The target was N-alpha-acetyltransferase 60 from an unclassified gammaproteobacterium. Its site combined a helical patch, a sheet bearing hydrophobic and charged side chains, and neighbouring loops.

Target sequence: MIAKVSELMEIREMSKEDLFQVNIIEKNSYDFPWSDKVLEECLEYNYDCYVAAHENLIFGYLISKISFPESHILNLTVDSNYRNNGIGSQLLDLTLSKSGLIGSKVIFLETRKTNDTAIYLYNKYEFKKVGIRPNYYKTKDGKEDAIVYCKRLDLSRT

Starting 63-residue minibinder: EIKYEFPEDYKELTEEELKELLKKAESGEISKETARILFIIYMPIGESGILKIQKDFYDFLAQ

Here is the predicted structure of the unmutated complex.
Amino acid sequence: MIAKVSELMEIREMSKEDLFQVNIIEKNSYDFPWSDKVLEECLEYNYDCYVAAHENLIFGYLISKISFPESHILNLTVDSNYRNNGIGSQLLDLTLSKSGLIGSKVIFLETRKTNDTAIYLYNKYEFKKVGIRPNYYKTKDGKEDAIVYCKRLDLSRT
Amino acid sequence: EIKYEFPEDYKELTEEELKELLKKAESGEISKETARILFIIYMPIGESGILKIQKDFYDFLAQ
Repeated sequence: MIAKVSELMEIREMSKEDLFQVNIIEKNSYDFPWSDKVLEECLEYNYDCYVAAHENLIFGYLISKISFPESHILNLTVDSNYRNNGIGSQLLDLTLSKSGLIGSKVIFLETRKTNDTAIYLYNKYEFKKVGIRPNYYKTKDGKEDAIVYCKRLDLSRT
Repeated sequence: EIKYEFPEDYKELTEEELKELLKKAESGEISKETARILFIIYMPIGESGILKIQKDFYDFLAQ
């Protein structure tokens, strides 16, 4: 039995050198992945891009725009070989912490209505469903709805 | 509690429509709050041309 991935990994800023693995993970994770160009532009435009890594091995990544008064989680992806090891939670913890530090009042995300794993995670973190984007995501046979989630970060006023 | 009402006939705004929305917000034709709500409702995610306008919108909100 190997050590838990969460005990070996660190969360750090994504660099250009990470993009090769990030692109592979993205393409292996989704039927309709983000393109190489989109991922590269996230770094170019200084989006908040983090990887969960041990040395040169990438386990997952989270791309967000951390801002005031609102933050937006754009892509949270964990390599299928390393899922259920707390990687998504640790990436999300960092993003929420950084959003709170800069004073974001709320943080938003979207996920496929069929993505039960993501929905479970976001409910666990007390994200609330605030809407649906009908027929937002492509599928092999058509389109499906996105669920829009929001978490308030300004509930503690001291 | 924050709640948004997404339209039943939802459709994504194009890059050009989003640029126009941001210009209206910058000029004061629509309020920051109205622009914020419309961007949340209508902005597509993960498209190359959209990433720049999204950044510009969040920069505008932060002013």

All structures and outcomes came from computation, and none from an assay. Each trial altered the best design so far, called the parent. Residues belong to the binder unless marked as the target's.

Trial 1 combined I40→G and M43→F. In helix 2, I40 lay against target F108, while loop residue M43 grazed target R133 and Y136. Predicted affinity fell relative to the parent. No reliable pose emerged. Glycine may have cost packing and helix stability, but neither substitution was tested alone.

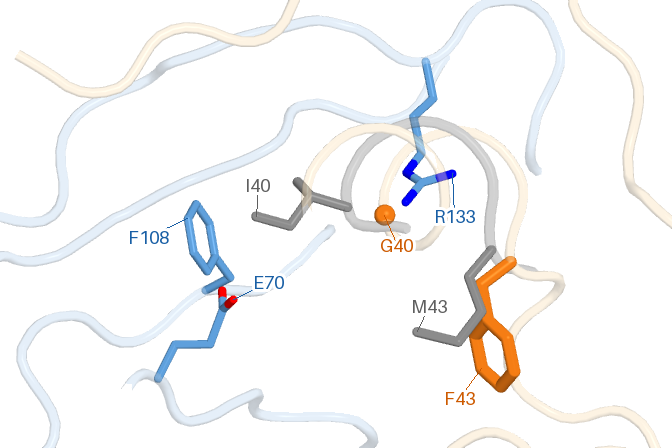
I40→G and M43→F near target E70, F108 and R133, with old side chains gray, new ones orange and target residues blue. Only one of the repeated predictions is pictured each time, with dashes for its possible hydrogen bonds; the text follows the consensus of the predictions, so the two can differ.

Trial 2 made L51→I in helix 3, where leucine touched target V38, C42, Y45 and Y47. The model indicated improved binding, and the substitution was kept. Isoleucine exchanged target Y45 for E41, and its branching nearer the backbone may have fitted the helical patch better.

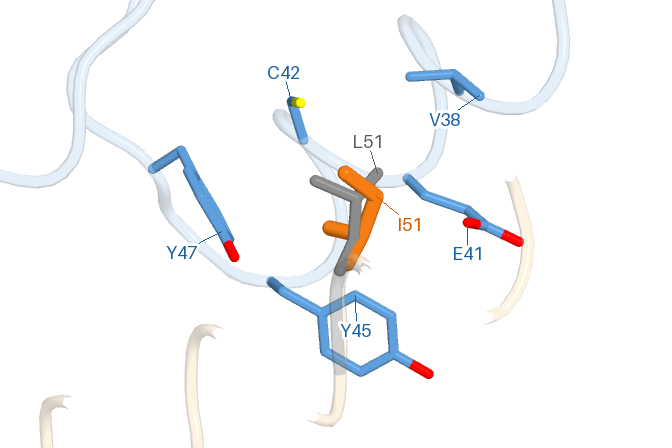
L51→I among target V38, E41, C42, Y45 and Y47.

Trial 3 made Y10→Q, replacing a loop tyrosine that hydrogen-bonded to target R133 and rested on target R133, P134 and Y136. The computed outcome for binding was a loss. Glutamine held no lasting contact, suggesting that the ring helped seat this loop in that parent.

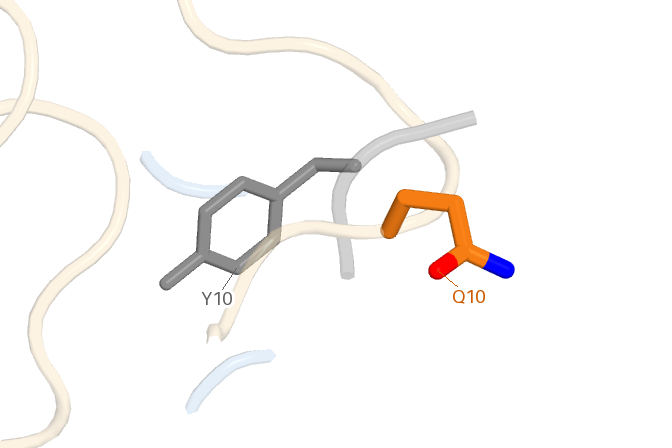
Y10→Q, with the old binder laid onto the new pose and no target residue close enough to draw.

Trial 4 paired E12→P with Q54→M. Loop residue E12 touched target Y136, while Q54 in helix 3 hydrogen-bonded to target Y47 and met target L74. Engagement was predicted to be enhanced, and both were carried forward. Proline made no steady contact and methionine only light ones, but Y4 gained a hydrogen bond to target E70, and the I41 backbone regained one to target R133. Other contacts were lost, so the benefit may have reflected an overall adjustment of the pose.

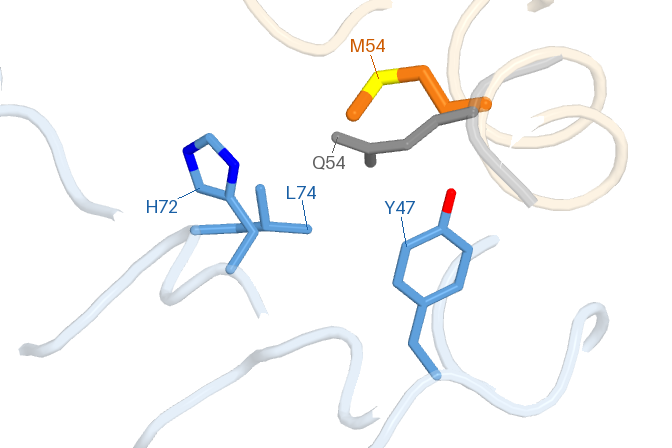
Q54→M near target Y47, H72 and L74.

Trial 5 combined Y10→Q with Y58→F. Y10 still covered target R133, P134 and Y136, and Y58 in helix 3 touched target K65 and hydrogen-bonded to target H72. Afterward, predicted affinity was much lower. Glutamine bonded to target R133 but missed target Y136, while phenylalanine, lacking the hydroxyl, simply packed against target K65 and H72. Either loss may have contributed.

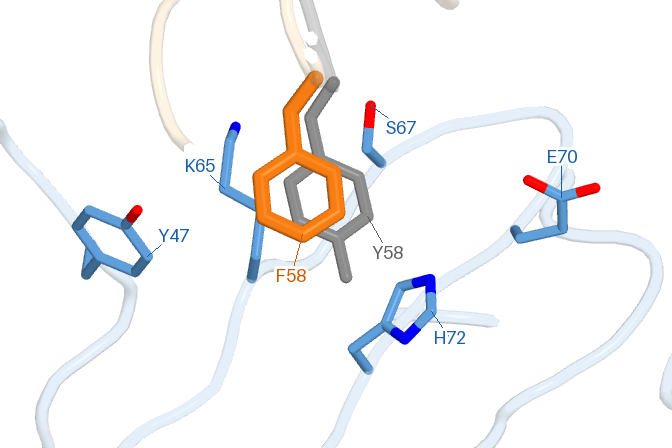
Y58→F near target Y47, K65, S67, E70 and H72.

Trial 6 introduced R36→K, P44→M and S48→V. R36 in helix 2 formed a salt bridge with target E70. In the following loop, the P44 backbone hydrogen-bonded to target Y136, and S48 to target E41. The computed verdict was a severely impaired binder. Without a dependable pose, a shorter cation, a looser loop and a missing hydroxyl all remained possible causes.

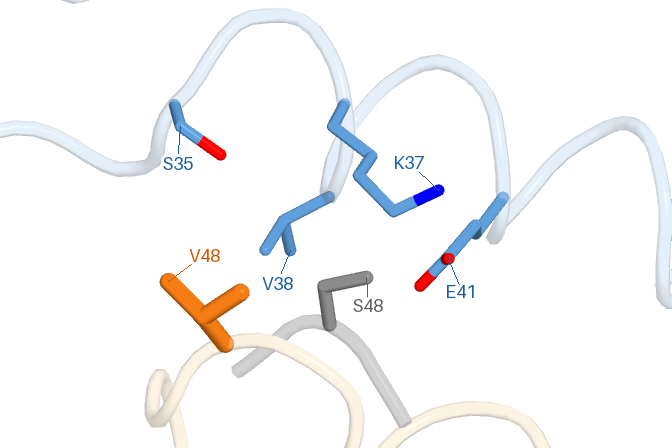
S48→V near target S35, K37, V38 and E41.

Trial 7 made Y10→P, E47→V and Y58→F, replacing the tyrosines beside target R133 and H72 and a loop glutamate that brushed target V38 and E41. Modelled affinity dropped. Proline touched target R133 and P134 but not Y136, valine skimmed target V38, and F58 lacked the bond to target H72. P44 and I45 also lost hold of target Y136, suggesting a disturbed loop.

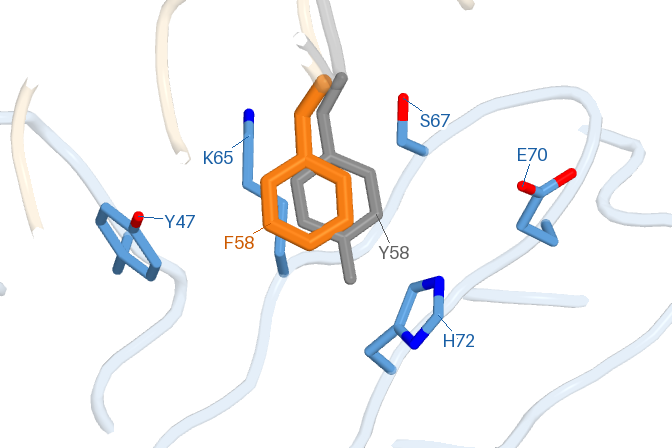
Y58→F with target K65, H72 and their neighbours.

Trial 8 combined I2→A, I45→V and K52→I. Loop residues I2 and I45 touched target V106 and Y136 respectively, and K52 in helix 3 met target Y45. The model reported greatly impaired binding. V45 retained its partner and I52 added target E41, but alanine made no stable contact. Lost hydrophobic packing near the N-terminus was one possible cause.

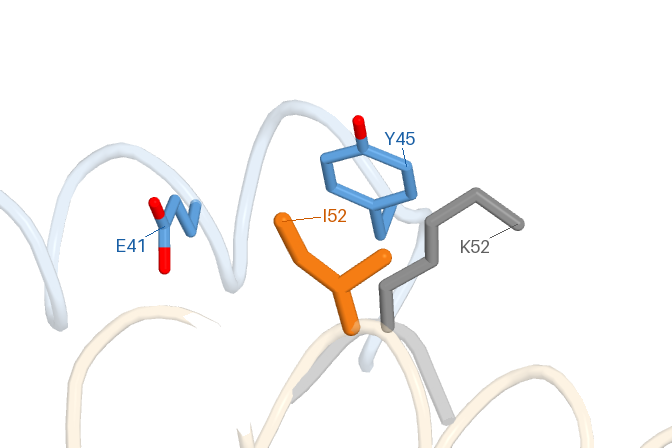
K52→I beside target E41 and Y45.

Trial 9 made I37→V at a helix 2 position with no regular target contact. For predicted binding the result was a wash, and the parent was retained. Valine likewise stayed off the target, so the deleted methyl group probably mattered little.

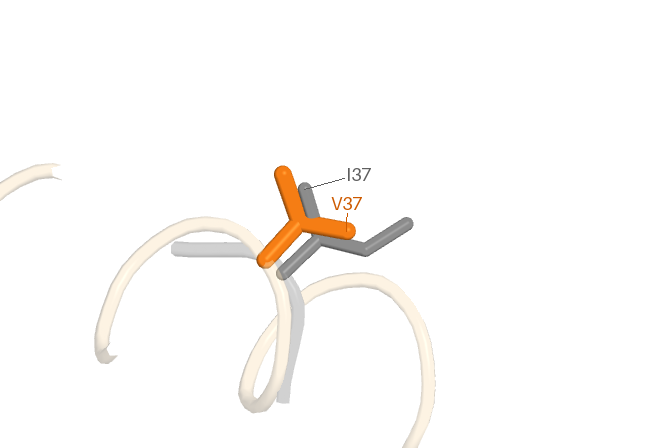
I37→V, with no target residue close enough to draw.

Trial 10 introduced T14→S, I40→F and I51→L. Loop residue T14 had no steady partner, I40 touched target E70 and F108, and I51 sat on the helical patch. Engagement was expected to be impaired. Serine remained unengaged, F40 met target H72 and F108, and leucine lacked the contact with target C42. Reversing trial 2 plausibly contributed, as might the bulkier ring.

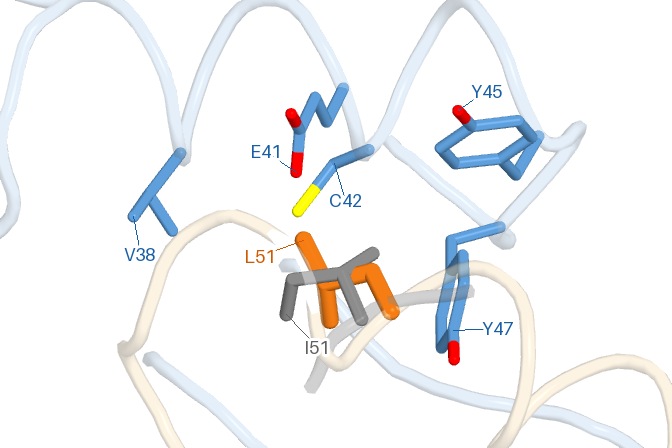
I51→L among target V38, E41, C42, Y45 and Y47.

Trial 11 tested Y58→F alone, at the tyrosine contacting target K65 and H72. After the substitution, computed affinity was lower. The ring touched both partners but could not hydrogen-bond to the histidine, suggesting that the hydroxyl was useful in this parent.

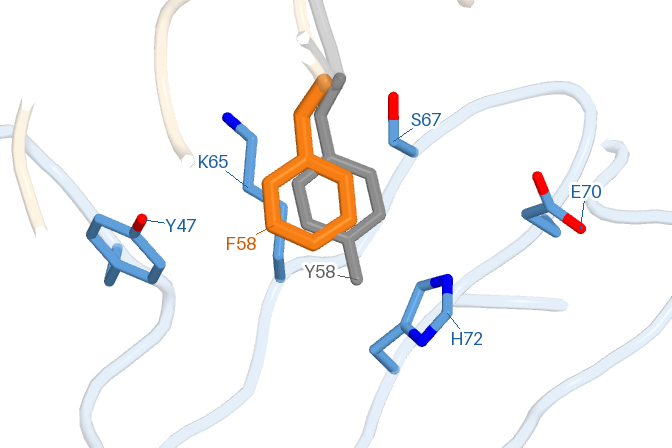
Y58→F beside target Y47, K65, S67, E70 and H72.

Trial 12 made I51→L, Y58→Q and A62→S along helix 3. I51 occupied the helical patch, Y58 bonded to target H72, and A62 grazed target S67 and F68. The predicted verdict was a much poorer binder. Leucine added target Y45, while glutamine and serine preserved their predecessors' contacts. Keeping the hydrogen bond was apparently not enough, and side-chain shape at 51 or 58 may have mattered.

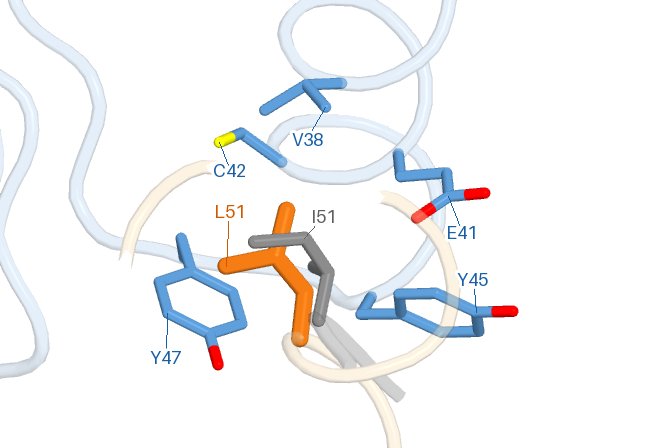
I51→L with target V38, E41, C42, Y45 and Y47.

Trial 13 applied Y10→Q alone to the current parent, again removing the ring from target R133, P134 and Y136. Predicted affinity fell sharply. Glutamine retained only the arginine, consistent with a need for broader packing in this background.

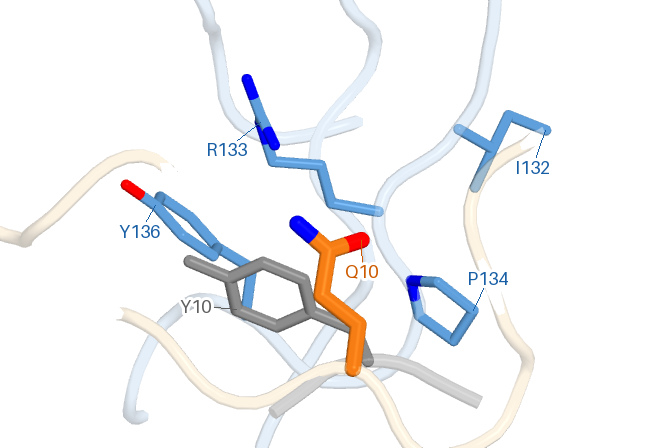
Y10→Q near target I132, R133, P134 and Y136.

Trial 14 paired Y4→F with F6→W in the N-terminal loop. Y4 hydrogen-bonded to target E70 and touched target F108, while F6 lay across target V130, G131, R133 and V148. The model returned impaired binding. F4 gave up the side-chain bond but gained a backbone bond with target V130, and tryptophan reached target I132 and P134. The missing hydroxyl or the added bulk may have outweighed these new contacts.

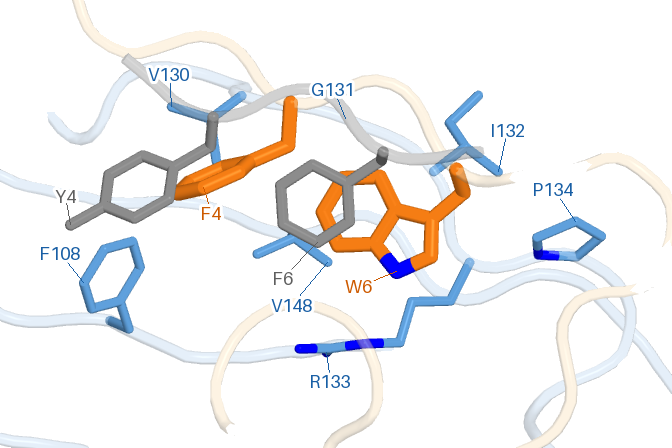
Y4→F and F6→W near target F108, V130 through P134, and V148.

Trial 15 combined Y10→Q, L38→K and Y58→F. The tyrosines held their contacts around target R133 and H72, whereas L38 in helix 2 had no steady target partner. The computed outcome for binding was a gain, and all three were carried forward. Q10 touched target R133, F58 met target K65 and H72, and I2 picked up target V130, C150 and R152. Only L38→K separated this variant from trial 5, so it accounted for the reversal in that setting. Yet lysine made no steady contact either. It may have acted through the binder's own fold or charge, but the contacts did not reveal how.

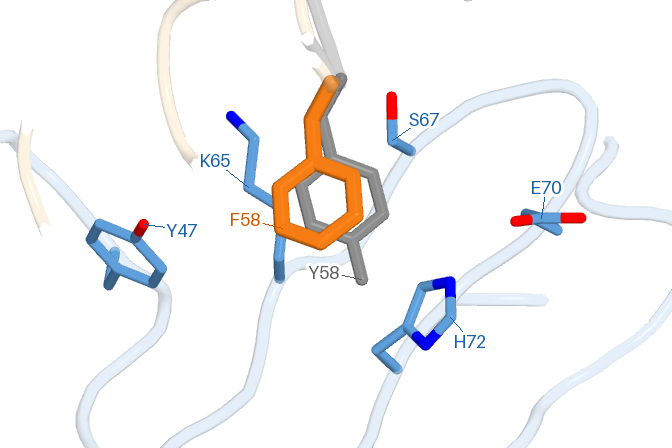
Y58→F among target Y47, K65, S67, E70 and H72.

Trial 16 introduced I2→F, F6→Q and I40→D. I2 touched target V130, C150 and R152, F6 spanned target G131 through R133 and V148, and I40 met target F108. Engagement was predicted to be badly impaired. F2 found target V106, F108 and R152, but glutamine scarcely reached the sheet, and aspartate sat close to target E70. Lost hydrophobic packing and repulsion between carboxylates were likely contributors.

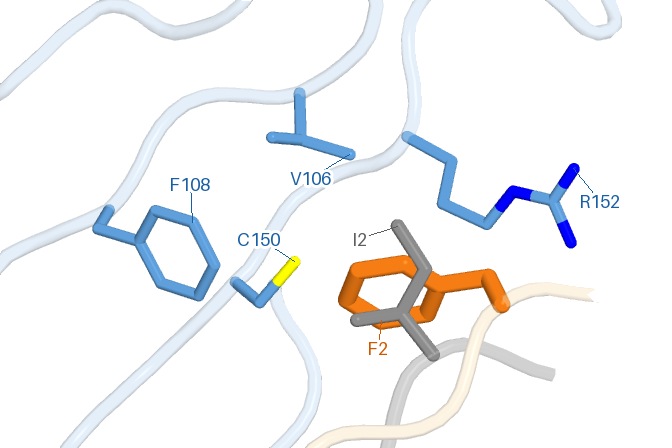
I2→F near target V106, F108, C150 and R152, with the old binder laid onto the new pose.

Trial 17 made Y4→H, Q10→L and E47→D, all in loops. Y4 rested on target F108 and V130, Q10 touched target R133, and E47 brushed target V38. Afterward, modelled affinity was far lower. No trustworthy pose remained to explain this, although the smaller, more polar histidine may have suited the hydrophobic sheet poorly.

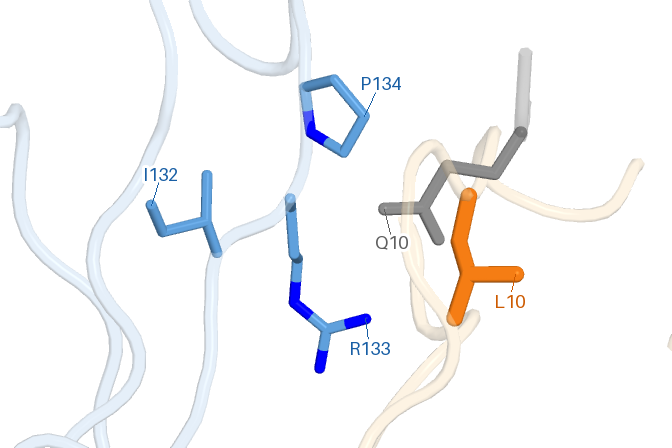
Q10→L near target I132, R133 and P134.

The best design came from trial 15 and carried Y10→Q, E12→P, L38→K, L51→I, Q54→M and Y58→F. Its predicted binding was far better than that of the starting design, and its interface was modelled with confidence.

Final sequence: EIKYEFPEDQKPLTEEELKELLKKAESGEISKETARIKFIIYMPIGESGIIKIMKDFFDFLAQ

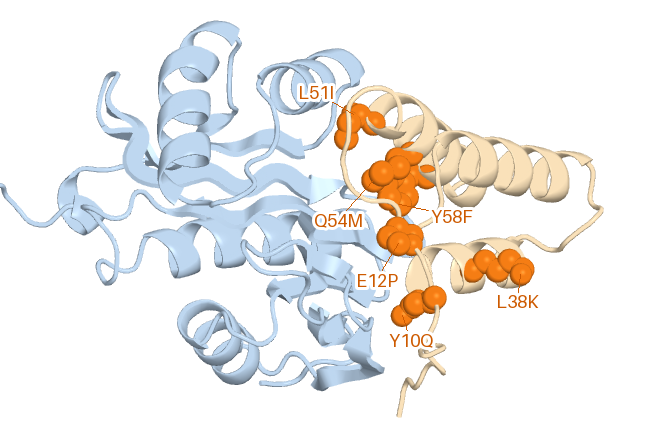
The final complex, with the target pale blue, the binder pale orange and side chains that differ from the start as orange spheres.

Overall, the predictions favored hydrophobic and aromatic coverage of the target's sheet by I2, Y4, F6 and I40, and isoleucine over leucine at 51 against the helical patch. The best design also placed residues 43 to 45 on target Y136, and K52 and K55 on target Y45. Its polar contacts included salt bridges from R36 to target E70 and from D59 to target K65, and a hydrogen bond from S48 to target E41. Proline at 12 and methionine at 54 were favored as a pair.

Tyrosine was preferred at 10 and 58 while L38 remained, and glutamine and phenylalanine succeeded there only alongside K38. On the weaker evidence of combined substitutions, the predictions argued against glycine or an acid at 40, smaller or more polar residues at 2, 4 and 6, and altering R36, P44 and S48 together.